Nanobody mutations against a bacterial DUF2171 domain-containing protein

Target sequence: MFDPSHVEIGDQTYLEEGGDPFGAVRGVRGEALVVWIQNAGDFEVPFGAVRSAHDHKVVLDPDRIDDALRDAIAHAEDALLSPREEIE

Starting nanobody, numbered sequentially rather than by an antibody scheme: EVQLQASGGGLVQAGGSLRLSCAASGRTDGDYPTAWFRQAPGKEREFVTAISSSGSSTSYTDSVKGRFTISRDNAKNTVYLEMNSLKPEDTAVYYCATRVLDVDYEYLDFEFKIYWGQGTQVTVSS

Here is the predicted structure of the unmutated complex.
């Protein structure tokens, strides 16, 4: 029952409720969200991969995203929070 | 723009306890991870602990595990660091930091930016 009209540009994206955001919605293209990930670029996320969207948060179903997106999410979260990276 | 205010530092004897606070103000409508770092004299700033936006996931550097506890109260937009069994080696200026999505809607430029609080001094005497 995903309704894309409830998603706004800038809504942050998550793999689980209560986790940290890995990226954000940059737009909607056809029947997919365009999701931006820092240092990885844009990914198209089919509406069928959205578990929920509310309160400016979009939660994806990790079993319904492709391998390229899954890999980008895994590296982006660590890189943005890592104590080993320069923090400015 | 987010402003962070770290507080709760002070002078304490070895074995003592302190509770640091990192209060956020400004744009607090997103979920953001928050971390504590510390810098001792003559040393580089080092990671201490981090907490996820919801508070459900935490991490700690090895030297503080079992002695420090990070928590958050999102109703107050505040992250806490409970420091127990303090040692002289914990003496440092402690800084909190958070990561916030910054959006330029005119050009759709997106960036996660890191905001730092002012430091709060913790001094542990032997």
């Amino acid at each position: 029952m995903f309704d894309p009209s409830h998603v706004e540009i800038g809504d942050q994206t998550y793999l689980e409720e209560g986790g940290d955001p890995f990226g954000a919605v940059r737009g909607v293209r056809g029947e997919a969200l365009v999701v931006w990930i820092q240092n990885a670029g844009d990914f198209e996320v089919p509406f069928g991969a959205v578990r929920s969207a509310h309160d400016h948060k979009v939660v994806l179903d990790p079993d319904r995203i492709d391998d390229a997106l899954r890999d980008a999410i895994a590296h982006a979260e660590d890189a943005l929070l890592s104590p080993r990276e320069e923090i400015e | 723009e987010v402003q962070l205010q770290a507080s709760g530092g002070g002078l304490v004897q070895a074995g003592g306890s302190l509770r640091l606070s990192c209060a956020a103000s400004g744009r607090t409508d997103g979920d953001y991870p928050t971390a504590w770092f510390r810098q001792a004299p003559g040393k580089e700033r080092e990671f201490v602990t981090a907490i996820s936006s919801s508070g459900s996931s935490t991490s700690y550097t090895d030297s503080v595990k079992g002695r420090f506890t990070i928590s958050r109260d999102n109703a107050k937009n505040t992250v806490y660091l409970e420091m127990n069994s303090l040692k002289p080696e914990d003496t440092a200026v402690y800084y909190c930091a958070t990561r916030v999505l910054d959006v330029d809607y005119e050009y759709l430029d997106f960036e996660f930016k890191i905001y730092w609080g002012q430091g709060t001094q913790v001094t542990v005497s032997s």

All structures and binding changes here are a computer model's predictions, not measurements.

1. What does S53N do in the nanobody's CDR2? Predicted binding is essentially unchanged. Ser53 hydrogen-bonds to the target's Asp20, whereas Asn53 finds no lasting partner, so those bonds appear dispensable. The starting design stays.

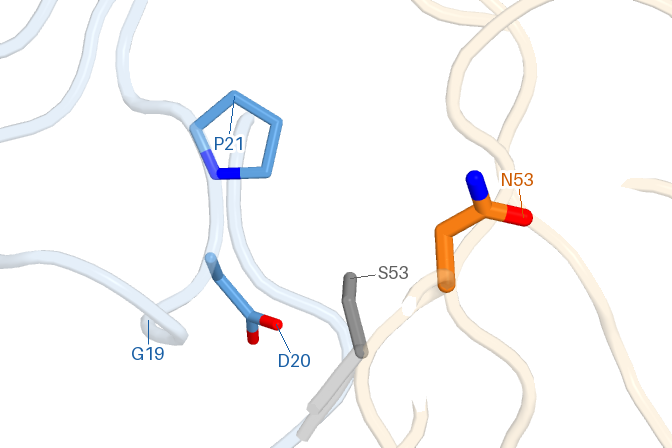
S53N near the target's Gly19, Asp20 and Pro21, with the old side chain gray, the new one orange and target residues blue. Only one of the repeated predictions is pictured each time, with dashes for its possible hydrogen bonds; the description keeps to bonds found in a majority of the models.

2. How do L108G and E111S fare together in CDR3? The modelled interaction gets weaker. Glycine keeps the backbone hydrogen bond to the target's Arg26 but gives up leucine's contact with Ile9. Position 111 only grazes the target either way, and the binder's Phe112 loses touch with target Pro21. Reduced nonpolar contact may be responsible, though neither mutation is tested alone.

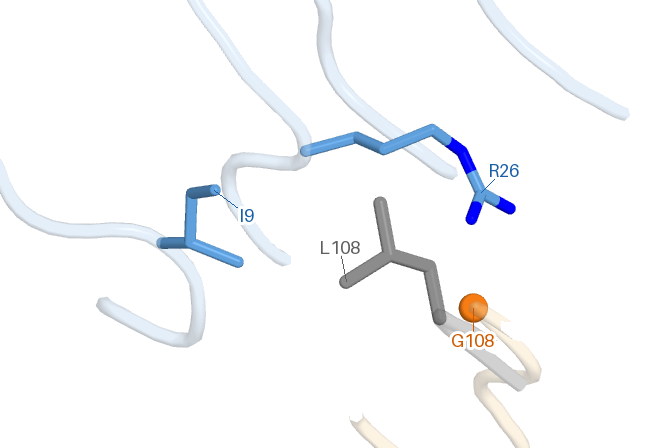
L108G with the target's Ile9 and Arg26.

3. What happens with S56G in CDR2? Computed affinity holds about level. Serine's hydrogen bond to the target's Gly18 backbone gives way to a glancing contact, suggesting that the bond adds little. The mutation is not kept.

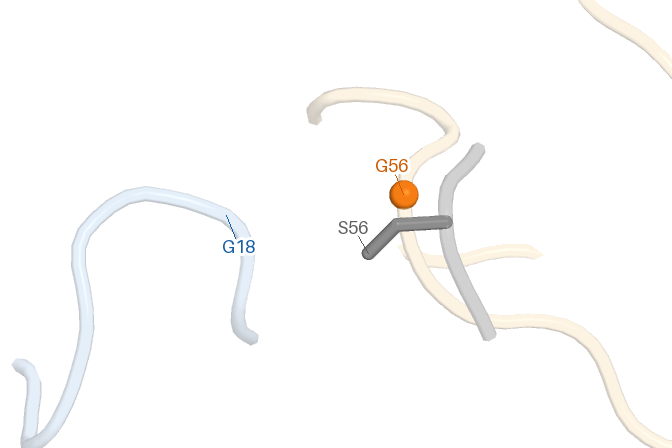
S56G beside the target's Gly18.

4. What is the effect of L101D in CDR3? It brings a large predicted loss. Leu101 rests against the target's Gln12, Ala24 and Trp36, and with aspartate the model cannot place the nanobody reliably. A charge probably suits this largely nonpolar patch poorly.

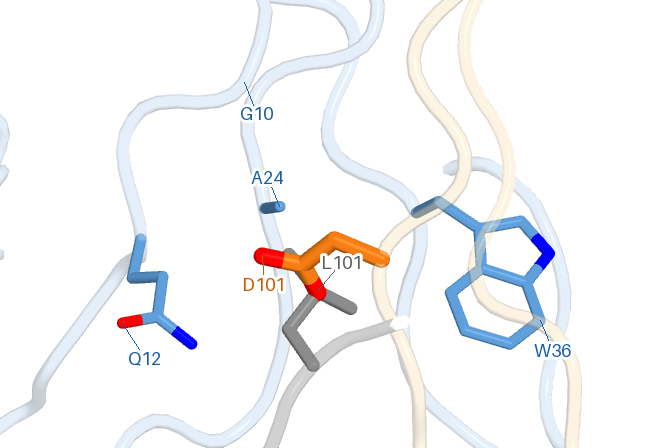
L101D with the target's Gly10, Gln12, Ala24 and Trp36.

5. What about Y32L in CDR1 with Y105W in CDR3? The pair is computed to be roughly neutral and is set aside. Position 32 loses a faint contact with the target's Gln12, while Trp105 leans on target Ile9 as tyrosine did. The binder's Asp31 also loses its salt bridge to target Lys57, with no evident net cost.

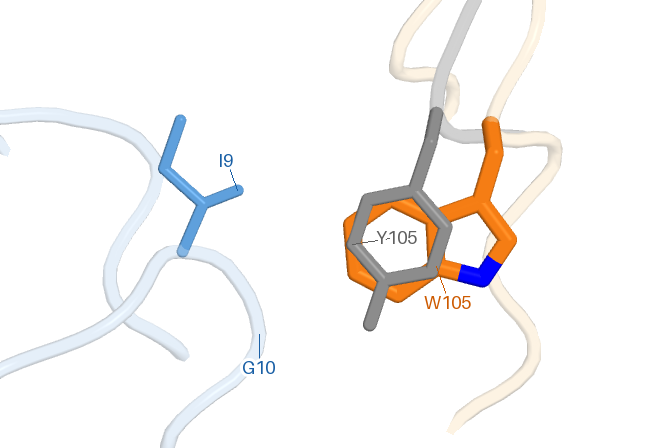
Y105W near the target's Ile9 and Gly10.

6. How does CDR3 respond to F110Y? This mutation is expected to reduce affinity. Phe110 nestles among the target's Ile9, Gly10, Ala24, Val25, Arg26 and Trp36. Tyrosine adds hydrogen bonds to the Gly10 and Val25 backbones but loses Ile9. The new bonds may not repay the cost of taking a hydroxyl out of water.

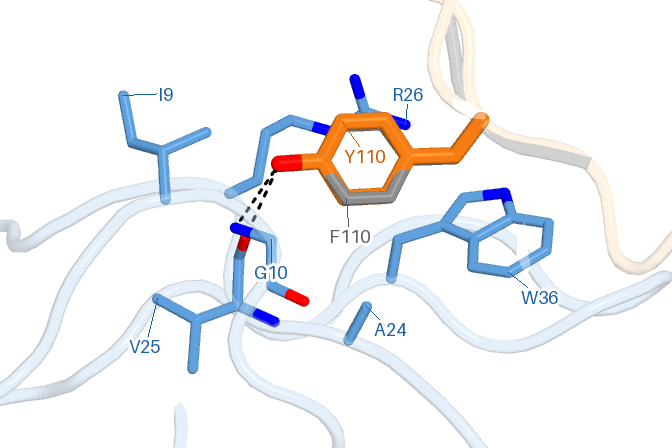
F110Y among the target's Ile9, Gly10, Ala24, Val25, Arg26 and Trp36.

7. And F110W at the same position? It is computed to be unfavorable. Tryptophan touches the same target residues as phenylalanine, but the binder's Leu101 loses contact with target Ala24. The larger ring may disturb the fit around it.

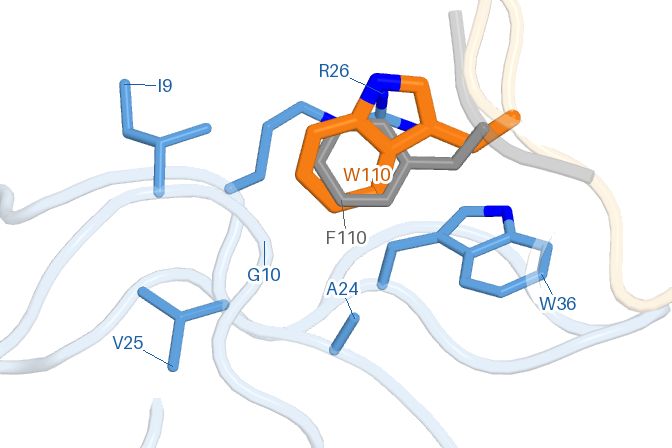
F110W among the target's Ile9, Gly10, Ala24, Val25, Arg26 and Trp36.

8. What comes of S54W in CDR2 with V103I in CDR3? The result is a predicted gain, and this variant becomes the best design so far. Ser54 touches and hydrogen-bonds to the target's Gly18, while tryptophan spreads across Tyr14, Glu17, Gly18, Lys57 and Val59. Ile103 makes a faint new contact with target Gly10, and the binder's Tyr105 leaves target Ile9. The ring's broad coverage is the likelier cause, but the two mutations are not separated.

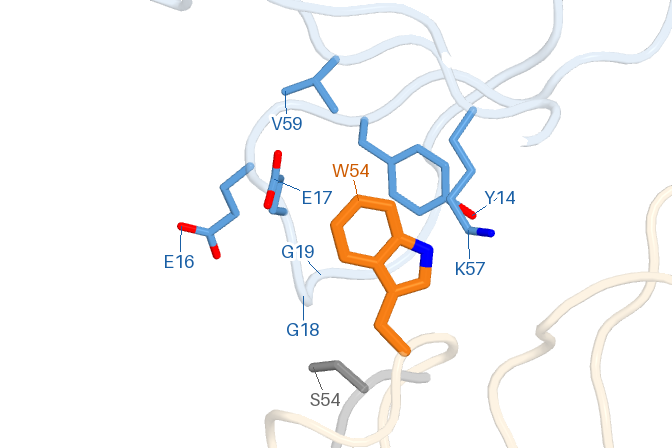
S54W with the target's Tyr14, Glu16, Glu17, Gly18, Gly19, Lys57 and Val59.

9. What does S53A do next to the new tryptophan? The modelled interaction gets stronger, so the mutation is carried forward. Serine's hydrogen bond to the target's Gly19 is replaced by one between backbones, and the bond to Asp20 remains. The binder's Trp54 and Asp31 gain backbone hydrogen bonds to target Gly19 and Gln12 respectively, although its Ser52 loses one to Gly18. A small side chain may let the loop settle more snugly.

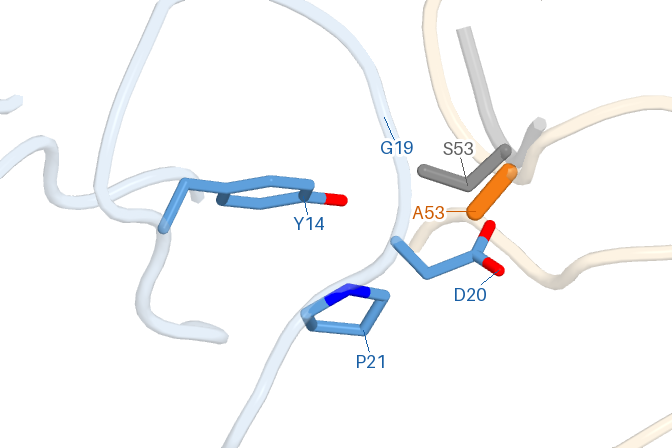
S53A near the target's Tyr14, Gly19, Asp20 and Pro21.

10. How about T34S in CDR1? Predicted affinity hardly moves, and threonine stays. Thr34 has no regular partner, and serine only brushes the target's Leu81. Hydrogen bonds come and go elsewhere, but this position seems peripheral.

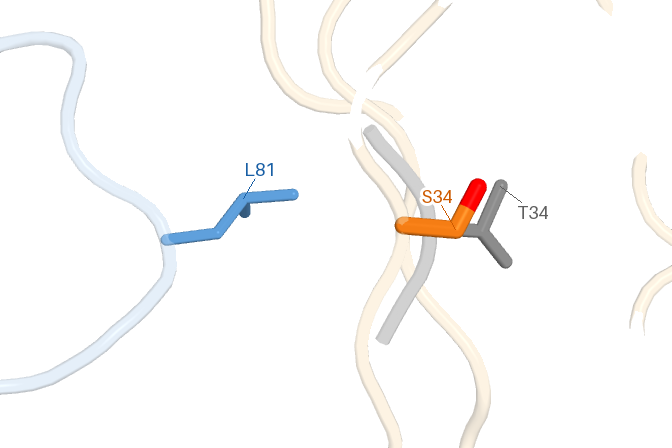
T34S beside the target's Leu81.

11. What does F110Y do in the best design so far? Again there is a predicted loss. Tyrosine hydrogen-bonds to the target's Val25 backbone but gives up the contact with Ile9. The repeat supports the idea that this site prefers an unsubstituted ring.

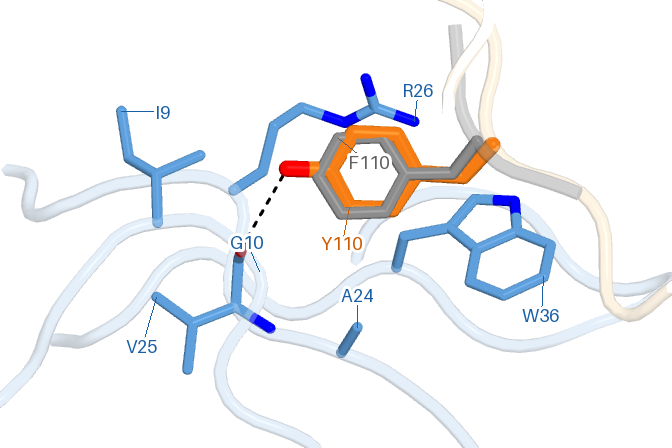
F110Y in the updated design, with the target's Ile9, Gly10, Ala24, Val25, Arg26 and Trp36.

12. What follows from R99G in CDR3? The modelled interaction gets much weaker. Arg99 hydrogen-bonds to the target's Pro21 backbone and lies against Leu80, and glycine does neither. The binder's Asp31 and Trp54 also lose backbone hydrogen bonds. Arginine's reach and polar tip probably help seat the nanobody.

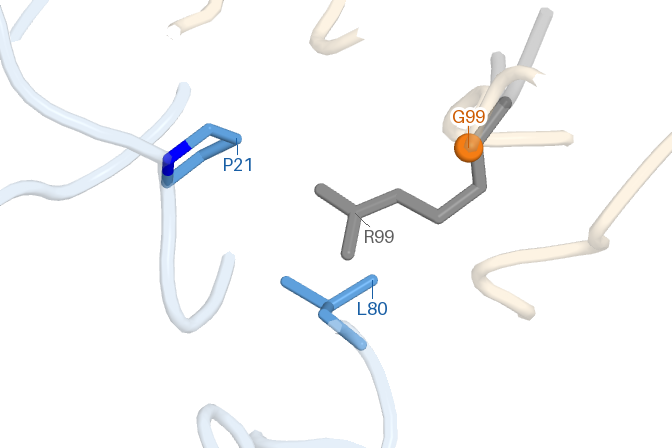
R99G with the target's Pro21 and Leu80.

13. How does F110N compare with the best design so far? It is expected to reduce affinity sharply, and no dependable bound arrangement emerges. A small polar amide presumably cannot replace the ring's contacts with the target's Ile9, Ala24, Val25, Arg26 and Trp36.

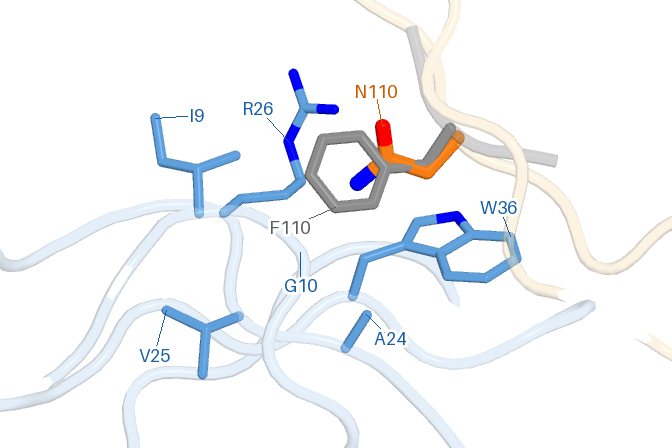
F110N among the target's Ile9, Gly10, Ala24, Val25, Arg26 and Trp36.

14. What about G30N in CDR1 with W54K in CDR2? Together they are computed to be strongly unfavorable. Of the target surface that tryptophan covers, lysine retains only Gly18, and it brings a positive charge close to the target's Lys57. Asn30 loses glycine's slight contact with target Gln12. Lost coverage and repulsion are plausible causes, though G30N may contribute.

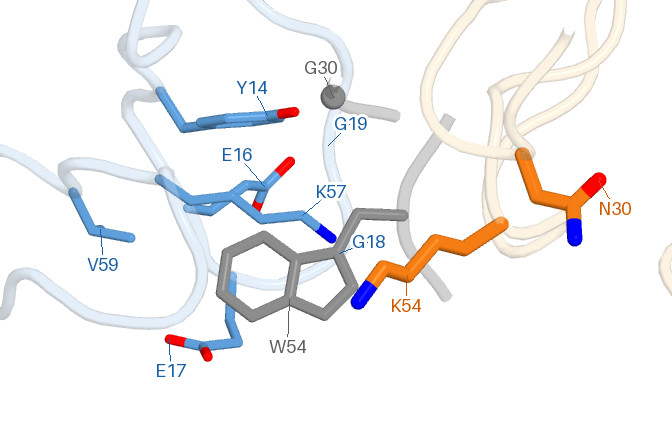
W54K and G30N, with the target's Tyr14, Glu16, Glu17, Gly18, Gly19, Lys57 and Val59.

15. How do D31G in CDR1 and R99S in CDR3 combine? The predicted loss is large. Gly31 lacks aspartate's salt bridge to the target's Lys57 and its backbone hydrogen bond to Gln12. Ser99 touches target Leu81 but no longer reaches Pro21 or Leu80. Given the R99G result, losing arginine could be explanation enough, leaving the share of D31G uncertain.

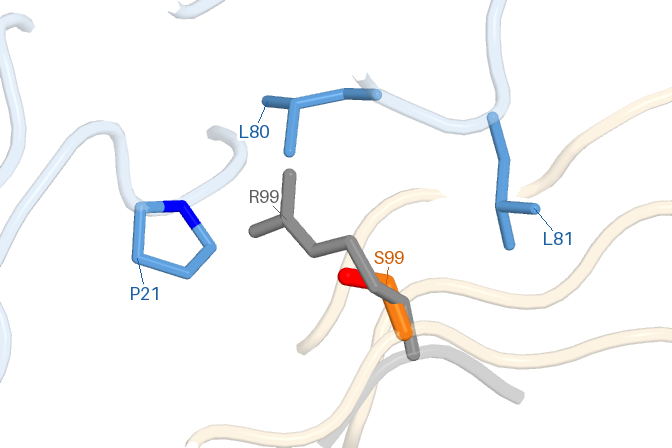
R99S with the target's Pro21, Leu80 and Leu81.

16. What does P33Q do in CDR1? It is expected to enhance affinity and is kept. Proline touches only the target's Asp20. Glutamine holds that contact, extends to Leu80 and Leu81, and hydrogen-bonds to Ser82 and the Leu81 backbone. Some contacts shift elsewhere, but the longer, polar side chain likely helps by securing this target loop.

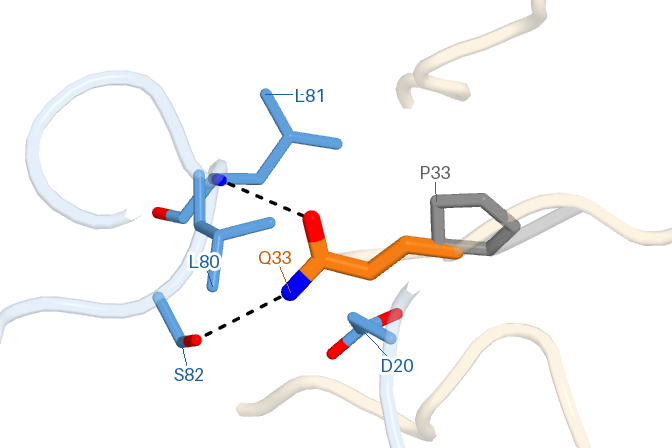
P33Q with the target's Asp20, Leu80, Leu81 and Ser82.

The best design overall carries P33Q, S53A, S54W and V103I, with a large predicted gain over the start and a confidently modelled interface.

Final sequence: EVQLQASGGGLVQAGGSLRLSCAASGRTDGDYQTAWFRQAPGKEREFVTAISAWGSSTSYTDSVKGRFTISRDNAKNTVYLEMNSLKPEDTAVYYCATRVLDIDYEYLDFEFKIYWGQGTQVTVSS

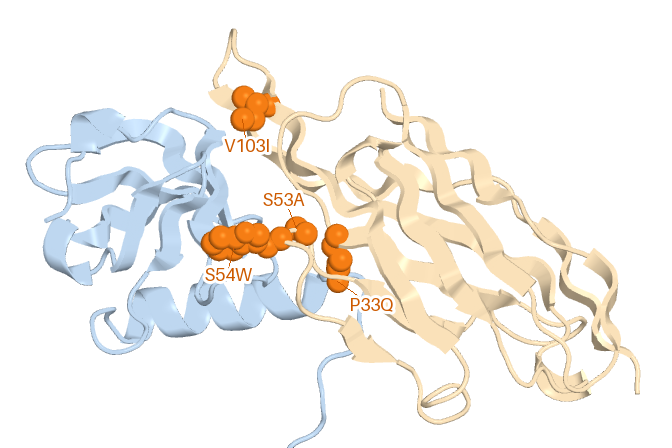
The final complex, with the target pale blue, the nanobody pale orange and the changed side chains as orange spheres.

What does this target want from a binder? The predictions favor a nonpolar CDR3 face against the target's strands around Trp36, with leucine at binder position 101 and phenylalanine at 110. Phe112 also lies there, though it is never varied. They favor arginine at 99 to reach the target's Pro21 and Leu80, and glutamine at 33 to hydrogen-bond with its Leu81 and Ser82. In CDR2 they favor a small alanine at 53 and, on evidence from paired mutations, a broad aromatic ring at 54 over the target's Tyr14, Lys57 and Val59.

The predictions argue against a negative charge at binder position 101, a short side chain at 99, and polar or larger replacements at 110. Less certainly, they discourage glycine at 108 and a positive charge at 54, beside the target's Lys57.